# Substitutions in a minibinder against a HicB family antitoxin

The target, a HicB family antitoxin from a type II toxin-antitoxin system: MNNQLKHKGYIGSIEASLEDNCLFGKILFIKALVSYEAKTVAELDAAFREAVDDYLTTCQSLGHTPEKPCKGSFNVRVGHDLHLAAALAATRKKVTLNDLTRQALSDFLQHHSADACPAIG

The starting design, an 89-residue minibinder: QSLPAALATPEGFRAFAERIPDPEARRGLEGAFRRFMKFAEEPFEEFGFSEEERAATLAVWGAHNYQIRKELYRVLPPEEVRAALRSVQ

Predicted starting complex, target first:
Amino acid sequence: MNNQLKHKGYIGSIEASLEDNCLFGKILFIKALVSYEAKTVAELDAAFREAVDDYLTTCQSLGHTPEKPCKGSFNVRVGHDLHLAAALAATRKKVTLNDLTRQALSDFLQHHSADACPAIG
Amino acid sequence: QSLPAALATPEGFRAFAERIPDPEARRGLEGAFRRFMKFAEEPFEEFGFSEEERAATLAVWGAHNYQIRKELYRVLPPEEVRAALRSVQ
Repeated sequence: MNNQLKHKGYIGSIEASLEDNCLFGKILFIKALVSYEAKTVAELDAAFREAVDDYLTTCQSLGHTPEKPCKGSFNVRVGHDLHLAAALAATRKKVTLNDLTRQALSDFLQHHSADACPAIG
Repeated sequence: QSLPAALATPEGFRAFAERIPDPEARRGLEGAFRRFMKFAEEPFEEFGFSEEERAATLAVWGAHNYQIRKELYRVLPPEEVRAALRSVQ
């Protein structure tokens, strides 16, 4: 799991630019592109916090509702064959397709925990 | 050309940056824009944005990008930067 910055429910990435000898990143899991940079890790954390606060203030001044990262829903393209197979399996198990999908994701993340959050409950 | 329009394409941005007399300030702004563009290309490729959608999105994202605005305050009067932000609502 990569190191991540956290502030007010937002998560930020950490990258290095060898060319410019700096650290930088962006707010993850929102459509808006909010970036920040600094020379040290401590300064990067401060820059990230300022970037989040600025994003929120800008949204308010423009009358926009700030995006929240990961609201618990997302769209995927699974193709006809997989979609049909999943729908039939859900019917046989007497669960919704949503429930089946949630179970499958939970099972995958549990079995591949090296790159995922382990506590999926 | 307006500041939001200059940020809408790499070509417009380069033309704007070339007019900055201080090489240190120019490099700072160029670096921030390079990293911003690196990040912008990910969703553009993932979601298949058209050229028109890319330009419109860059204008909005660039004008509201905190790091780019910090670099712009080093080279422009503050009122010009604030006016550009207001113009891309």

The site on the target spans strands carrying E15, F24, K26, S35 and E37, loops carrying D20 and F29 through V34, and a helical face that includes E50, D54, T58 and L62. All structures and effects on binding described here are inferred by computation, not measured.

Each step is compared with the baseline, the best design so far, which at first is the starting design. Substitutions always refer to the binder.

## 1. What do W61T and Y66V do together?

The variant is about as likely to bind as the baseline, by the model. In helix 4, T61 keeps tryptophan's contacts with target A32 and L33 but loses K31. In helix 5, V66 still meets target A51 and D54 but gives up tyrosine's packing and hydrogen bond with E50. New contacts elsewhere, such as binder F47 against target F29, may compensate. Neither substitution is kept.

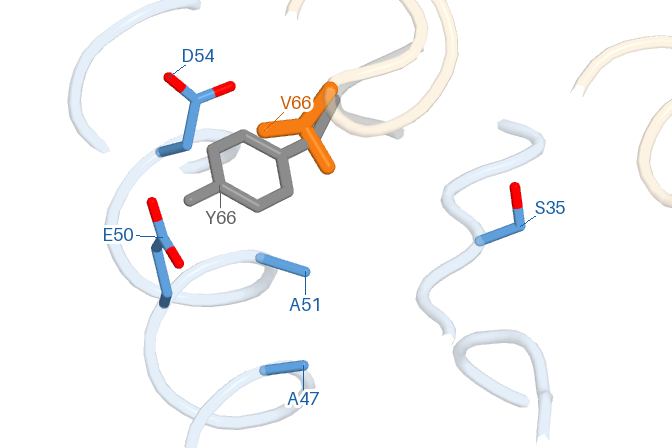
Y66V is shown with the old side chain in gray, the new one in orange, and target S35, A47, E50, A51 and D54 in blue. Only one of the repeated predictions is pictured each time, with dashes for its possible hydrogen bonds; the description keeps to bonds found in a majority of the models.

## 2. How does R35Y fare?

It is far inferior by the score. R35, in binder helix 3, forms salt bridges with target D20 and E37 and lies against C22 and F24. The variant cannot be placed reliably, but a neutral tyrosine would presumably forfeit both charge pairs.

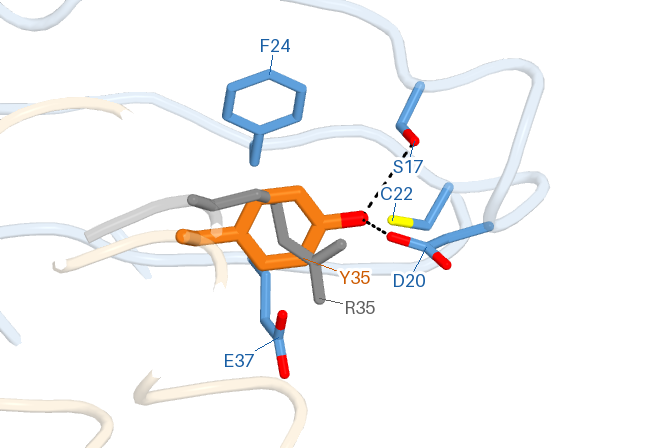
R35Y is shown with target S17, D20, C22, F24 and E37.

## 3. What about R35W?

By the model, binding is again far less likely. No dependable structure emerges. Tryptophan offers ample surface for packing, so the result suggests that bulk cannot replace arginine's positive charge between target D20 and E37.

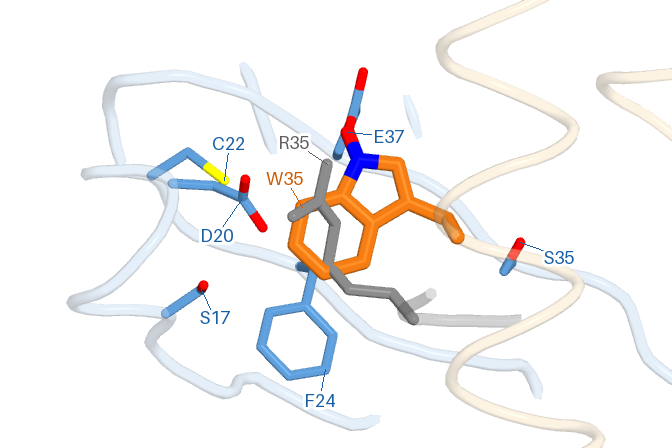
R35W appears among target residues including D20, F24, S35 and E37.

## 4. What follows from R35E with R69I?

The pair is far inferior by the score, and its position on the target is uncertain. Glutamate would bring a negative charge to target D20 and E37, while isoleucine cannot form the salt bridge from helix 5's R69 to target D54. Either change could be costly.

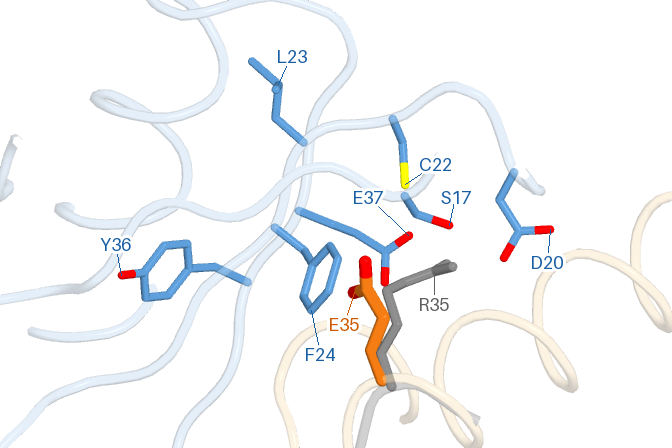
R35E is laid onto the earlier design's pose, with target residues including D20, F24 and E37.

## 5. How do N65E and Y66N compare with the baseline?

They make the design less likely to bind, by the model. The binder's loop residue N65 hydrogen bonds to target S35 and the L33 backbone, while Y66 covers target E50, A51 and D54. The new contacts are unresolved, though glutamate lacks asparagine's hydrogen-bond donor and asparagine has much less surface than tyrosine.

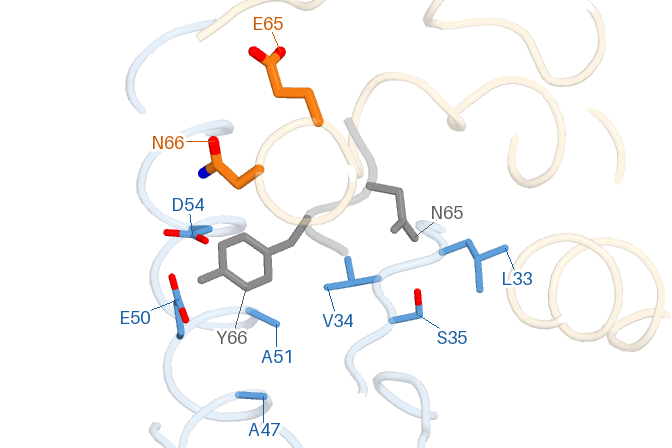
N65E and Y66N are drawn with target residues including L33, S35, E50 and D54.

## 6. What happens with R34T and R35G?

By the score, this variant is far inferior. In the baseline, these neighboring arginines together pair with target E19, D20 and E37. No trustworthy pose is available, but removing both charges probably leaves that acidic patch without partners, and glycine may also loosen helix 3.

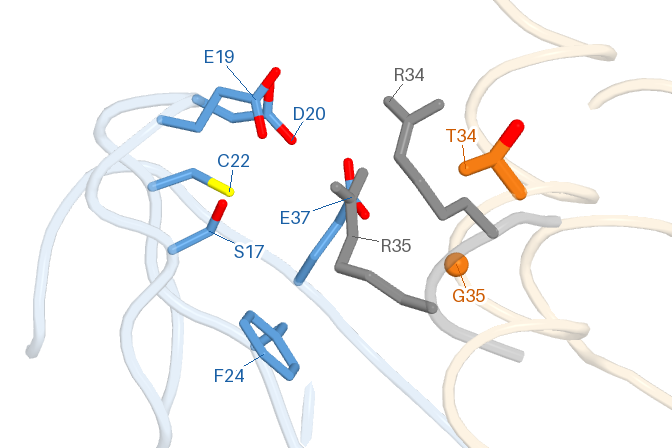
R34T and R35G are shown with target residues including E19, D20, F24 and E37.

## 7. What is the effect of R34V with E42F?

Binding becomes far less likely, by the model. Binder R34 pairs with target E19 and D20, and E42, farther along helix 3, pairs with target K26. The variant's placement is unclear, but neither hydrophobic replacement can form a salt bridge. Retaining binder R35 is apparently not enough.

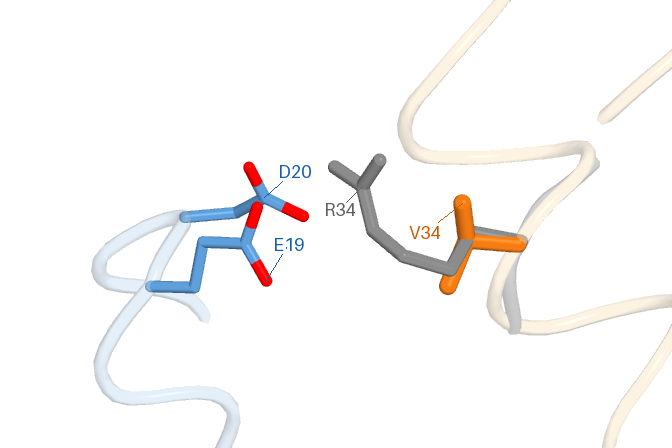
R34V is overlaid on the earlier design's pose beside target E19 and D20.

## 8. Where do R35E and E42Q leave the design?

They leave it far inferior by the score, with no reliable arrangement on the target. Charge reversal at binder position 35 plausibly repels target D20 and E37, and glutamine removes the charge facing target K26. The cost of E42Q alone is unknown.

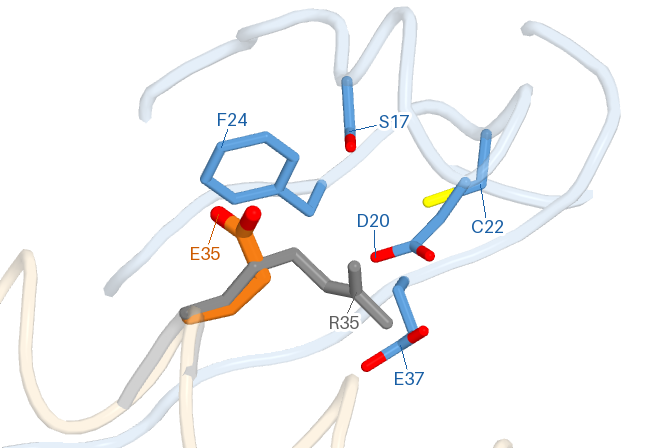
R35E is placed on the earlier design's pose with target S17, D20, C22, F24 and E37.

## 9. What comes of F49I and H64Y?

The design is more likely to bind, by the model. In a binder loop, F49 has no steady partner, whereas I49 rests against target K31. In helix 4, Y64 extends histidine's contact with target T58 to L62 as well. Added nonpolar contact may explain the gain, although neither substitution is tested alone. Both enter the baseline.

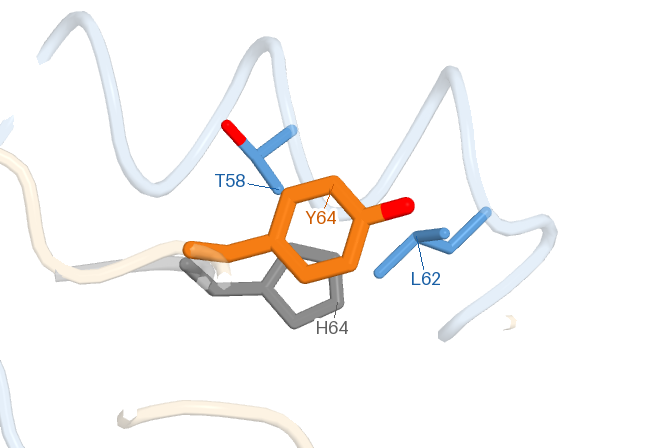
Binder H64Y is shown beside target T58 and L62.

## 10. How does R54Y with R69Q fare?

The result is far inferior by the score. Binder R54, in helix 4, has no consistent target contact, while R69 pairs with target D54. Losing that salt bridge is a plausible cause, but the variant's pose is uncertain and an effect of R54Y cannot be excluded.

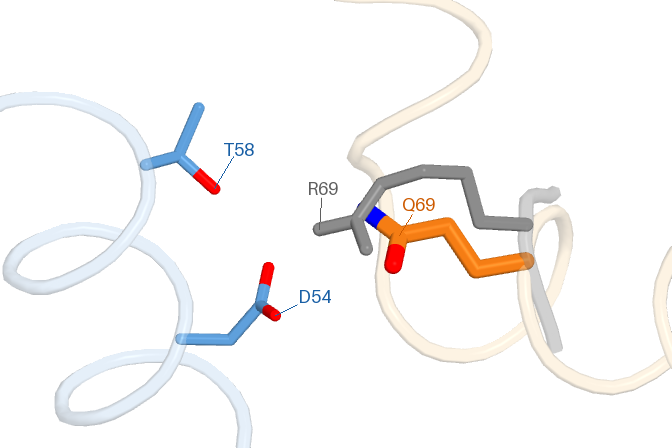
R69Q is laid onto the earlier design's pose near target D54 and T58.

## 11. What does W61I do?

By the model, it makes binding less likely. In the current baseline, W61 touches target A32, L33, Y55, T58 and C59, while isoleucine holds no steady contact. Lost packing is the likely cost. Tryptophan itself may not be essential, since T61 in step 1, in a different background, keeps some packing without an overall penalty.

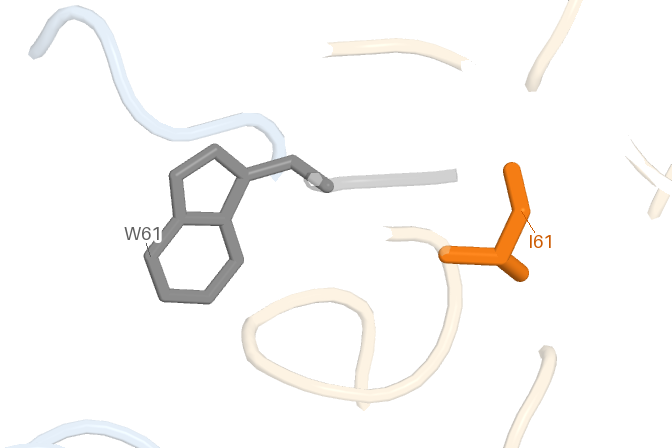
W61I is shown with the old binder laid onto the new pose and no target residue near enough to draw.

## 12. How does P43N compare?

It is far superior by the score. Proline at this helix 3 position has no lasting target contact, but asparagine hydrogen bonds to target K26 and the K31 backbone. Binder F47 also gains packing against target I30 and K31, and binder W61 against K31. The new bonds probably help, and removing proline may let the helix settle more favorably. P43N joins F49I and H64Y in the baseline.

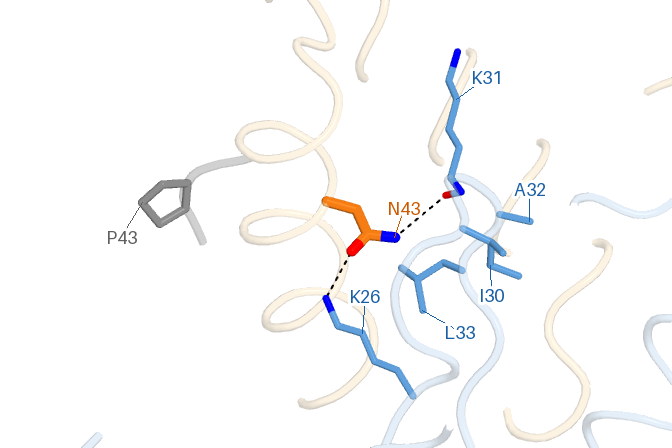
P43N is shown with the old binder laid onto the new pose, alongside target K26, I30, K31, A32 and L33.

## 13. What happens with E42D and Q67M?

This pair is inferior by the score. The shorter D42 only grazes target K26, losing glutamate's salt bridge, though also its proximity to the like-charged target E15. In helix 5, M67 lies against target Y36 and E37 but lacks glutamine's hydrogen bond to the E37 backbone. The extra packing seems not to repay the lost polar contacts.

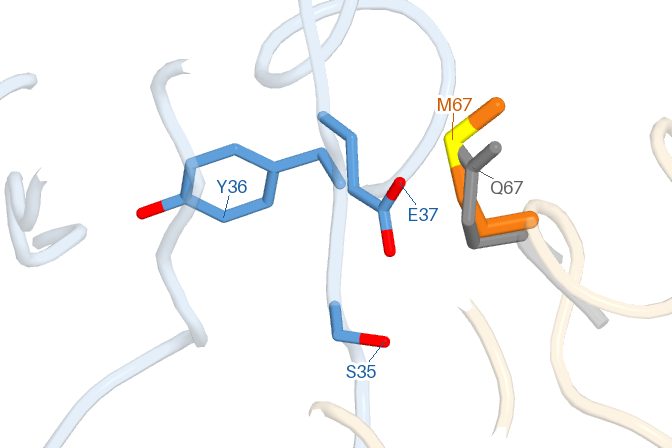
Q67M appears with target S35, Y36 and E37.

## 14. What is the effect of G31E?

The variant is far less likely to bind, by the model. G31, in binder helix 3, only brushes target D20 and E37, and glutamate puts a negative charge close to D20. Repulsion may shift the helix: binder R35 loses its packing against target C22 and F24, and binder K38 trades target E15 for E19.

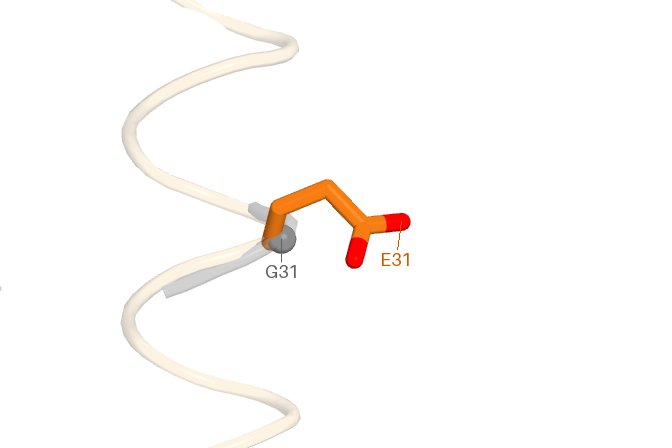
G31E is shown with the old binder laid onto the new pose and no target residue within drawing range.

## 15. Where does F39D leave the design?

By the score, it is inferior to the baseline. The F39 ring in helix 3 covers target E15, F24, G25, K26, L33 and S35. Aspartate keeps only K26 and L33, adding a salt bridge to K26. That charge pair appears to be a poor exchange for broad aromatic packing.

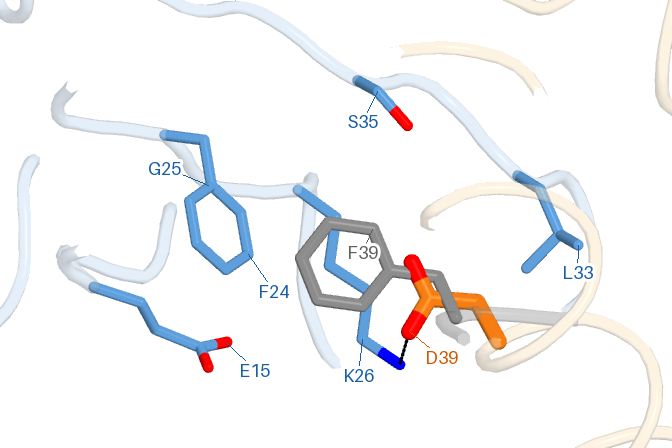
F39D is drawn with target E15, F24, G25, K26, L33 and S35.

## 16. What do F33Y and Y64H do together?

They make binding more likely, by the model. Binder position 33, in helix 3, has no steady target contact with either ring. Restoring histidine at binder position 64 exchanges packing against target T58 and L62 for glancing contact with D54 and L62. These local contacts do not explain the gain. Elsewhere, binder N43 adds a hydrogen bond to the target I30 backbone, and the binder Q67 backbone bonds to that of target S35, which may contribute. Both substitutions are kept.

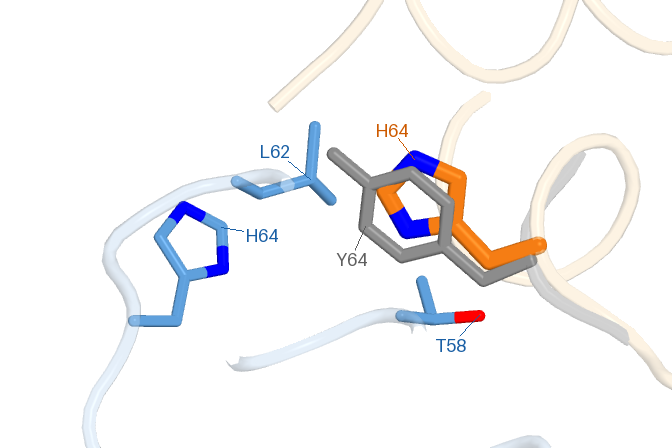
Binder Y64H is shown with T58, L62 and H64 of the target.

## The resulting design and what this target wants

The best design overall comes from step 16: QSLPAALATPEGFRAFAERIPDPEARRGLEGAYRRFMKFAEENFEEFGISEEERAATLAVWGAHNYQIRKELYRVLPPEEVRAALRSVQ

It differs from the start by F33Y, P43N and F49I, with binder position 64 back at histidine. It is far superior to the start by the score, and its interface is predicted with confidence.

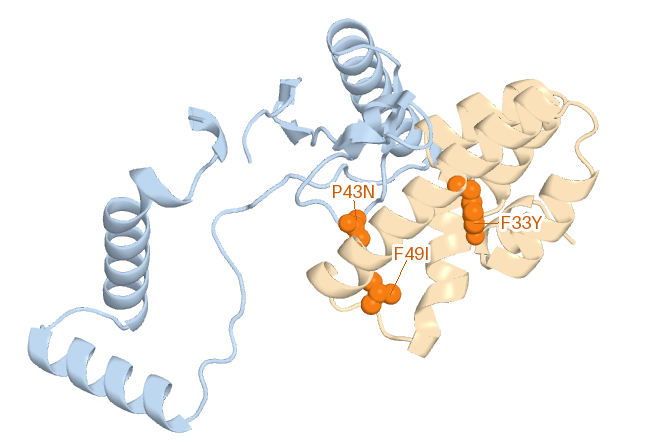
The whole final complex has the target in pale blue, the binder in pale orange, and side chains that differ from the start as orange spheres.

The predictions favor a helix 3 that matches the target's charges. The clearest case is binder R35 between target D20 and E37. Binder R34, K38 and E42 pair with target D20, E15 and K26, respectively, though their individual contributions are not isolated. The same helix benefits from an aromatic F39 over the target strands and from N43 hydrogen bonding to target K26 and the adjacent loop backbone.

Around the target loop from F29 to L33, the favored design supplies nonpolar surface through F47, I49 and W61. Binder N65 and Q67 provide amides that bond to the target backbone, and R69 supplies a positive charge for target D54, although the evidence for these three comes from paired substitutions. Binder positions 64 and 66 appear to allow some variety.

The predictions argue against acidic residues near target D20, aromatic replacements for binder R35, aspartate in place of F39, and changes that cost position 61 its packing or strip away the existing salt bridges and hydrogen bonds to the target backbone.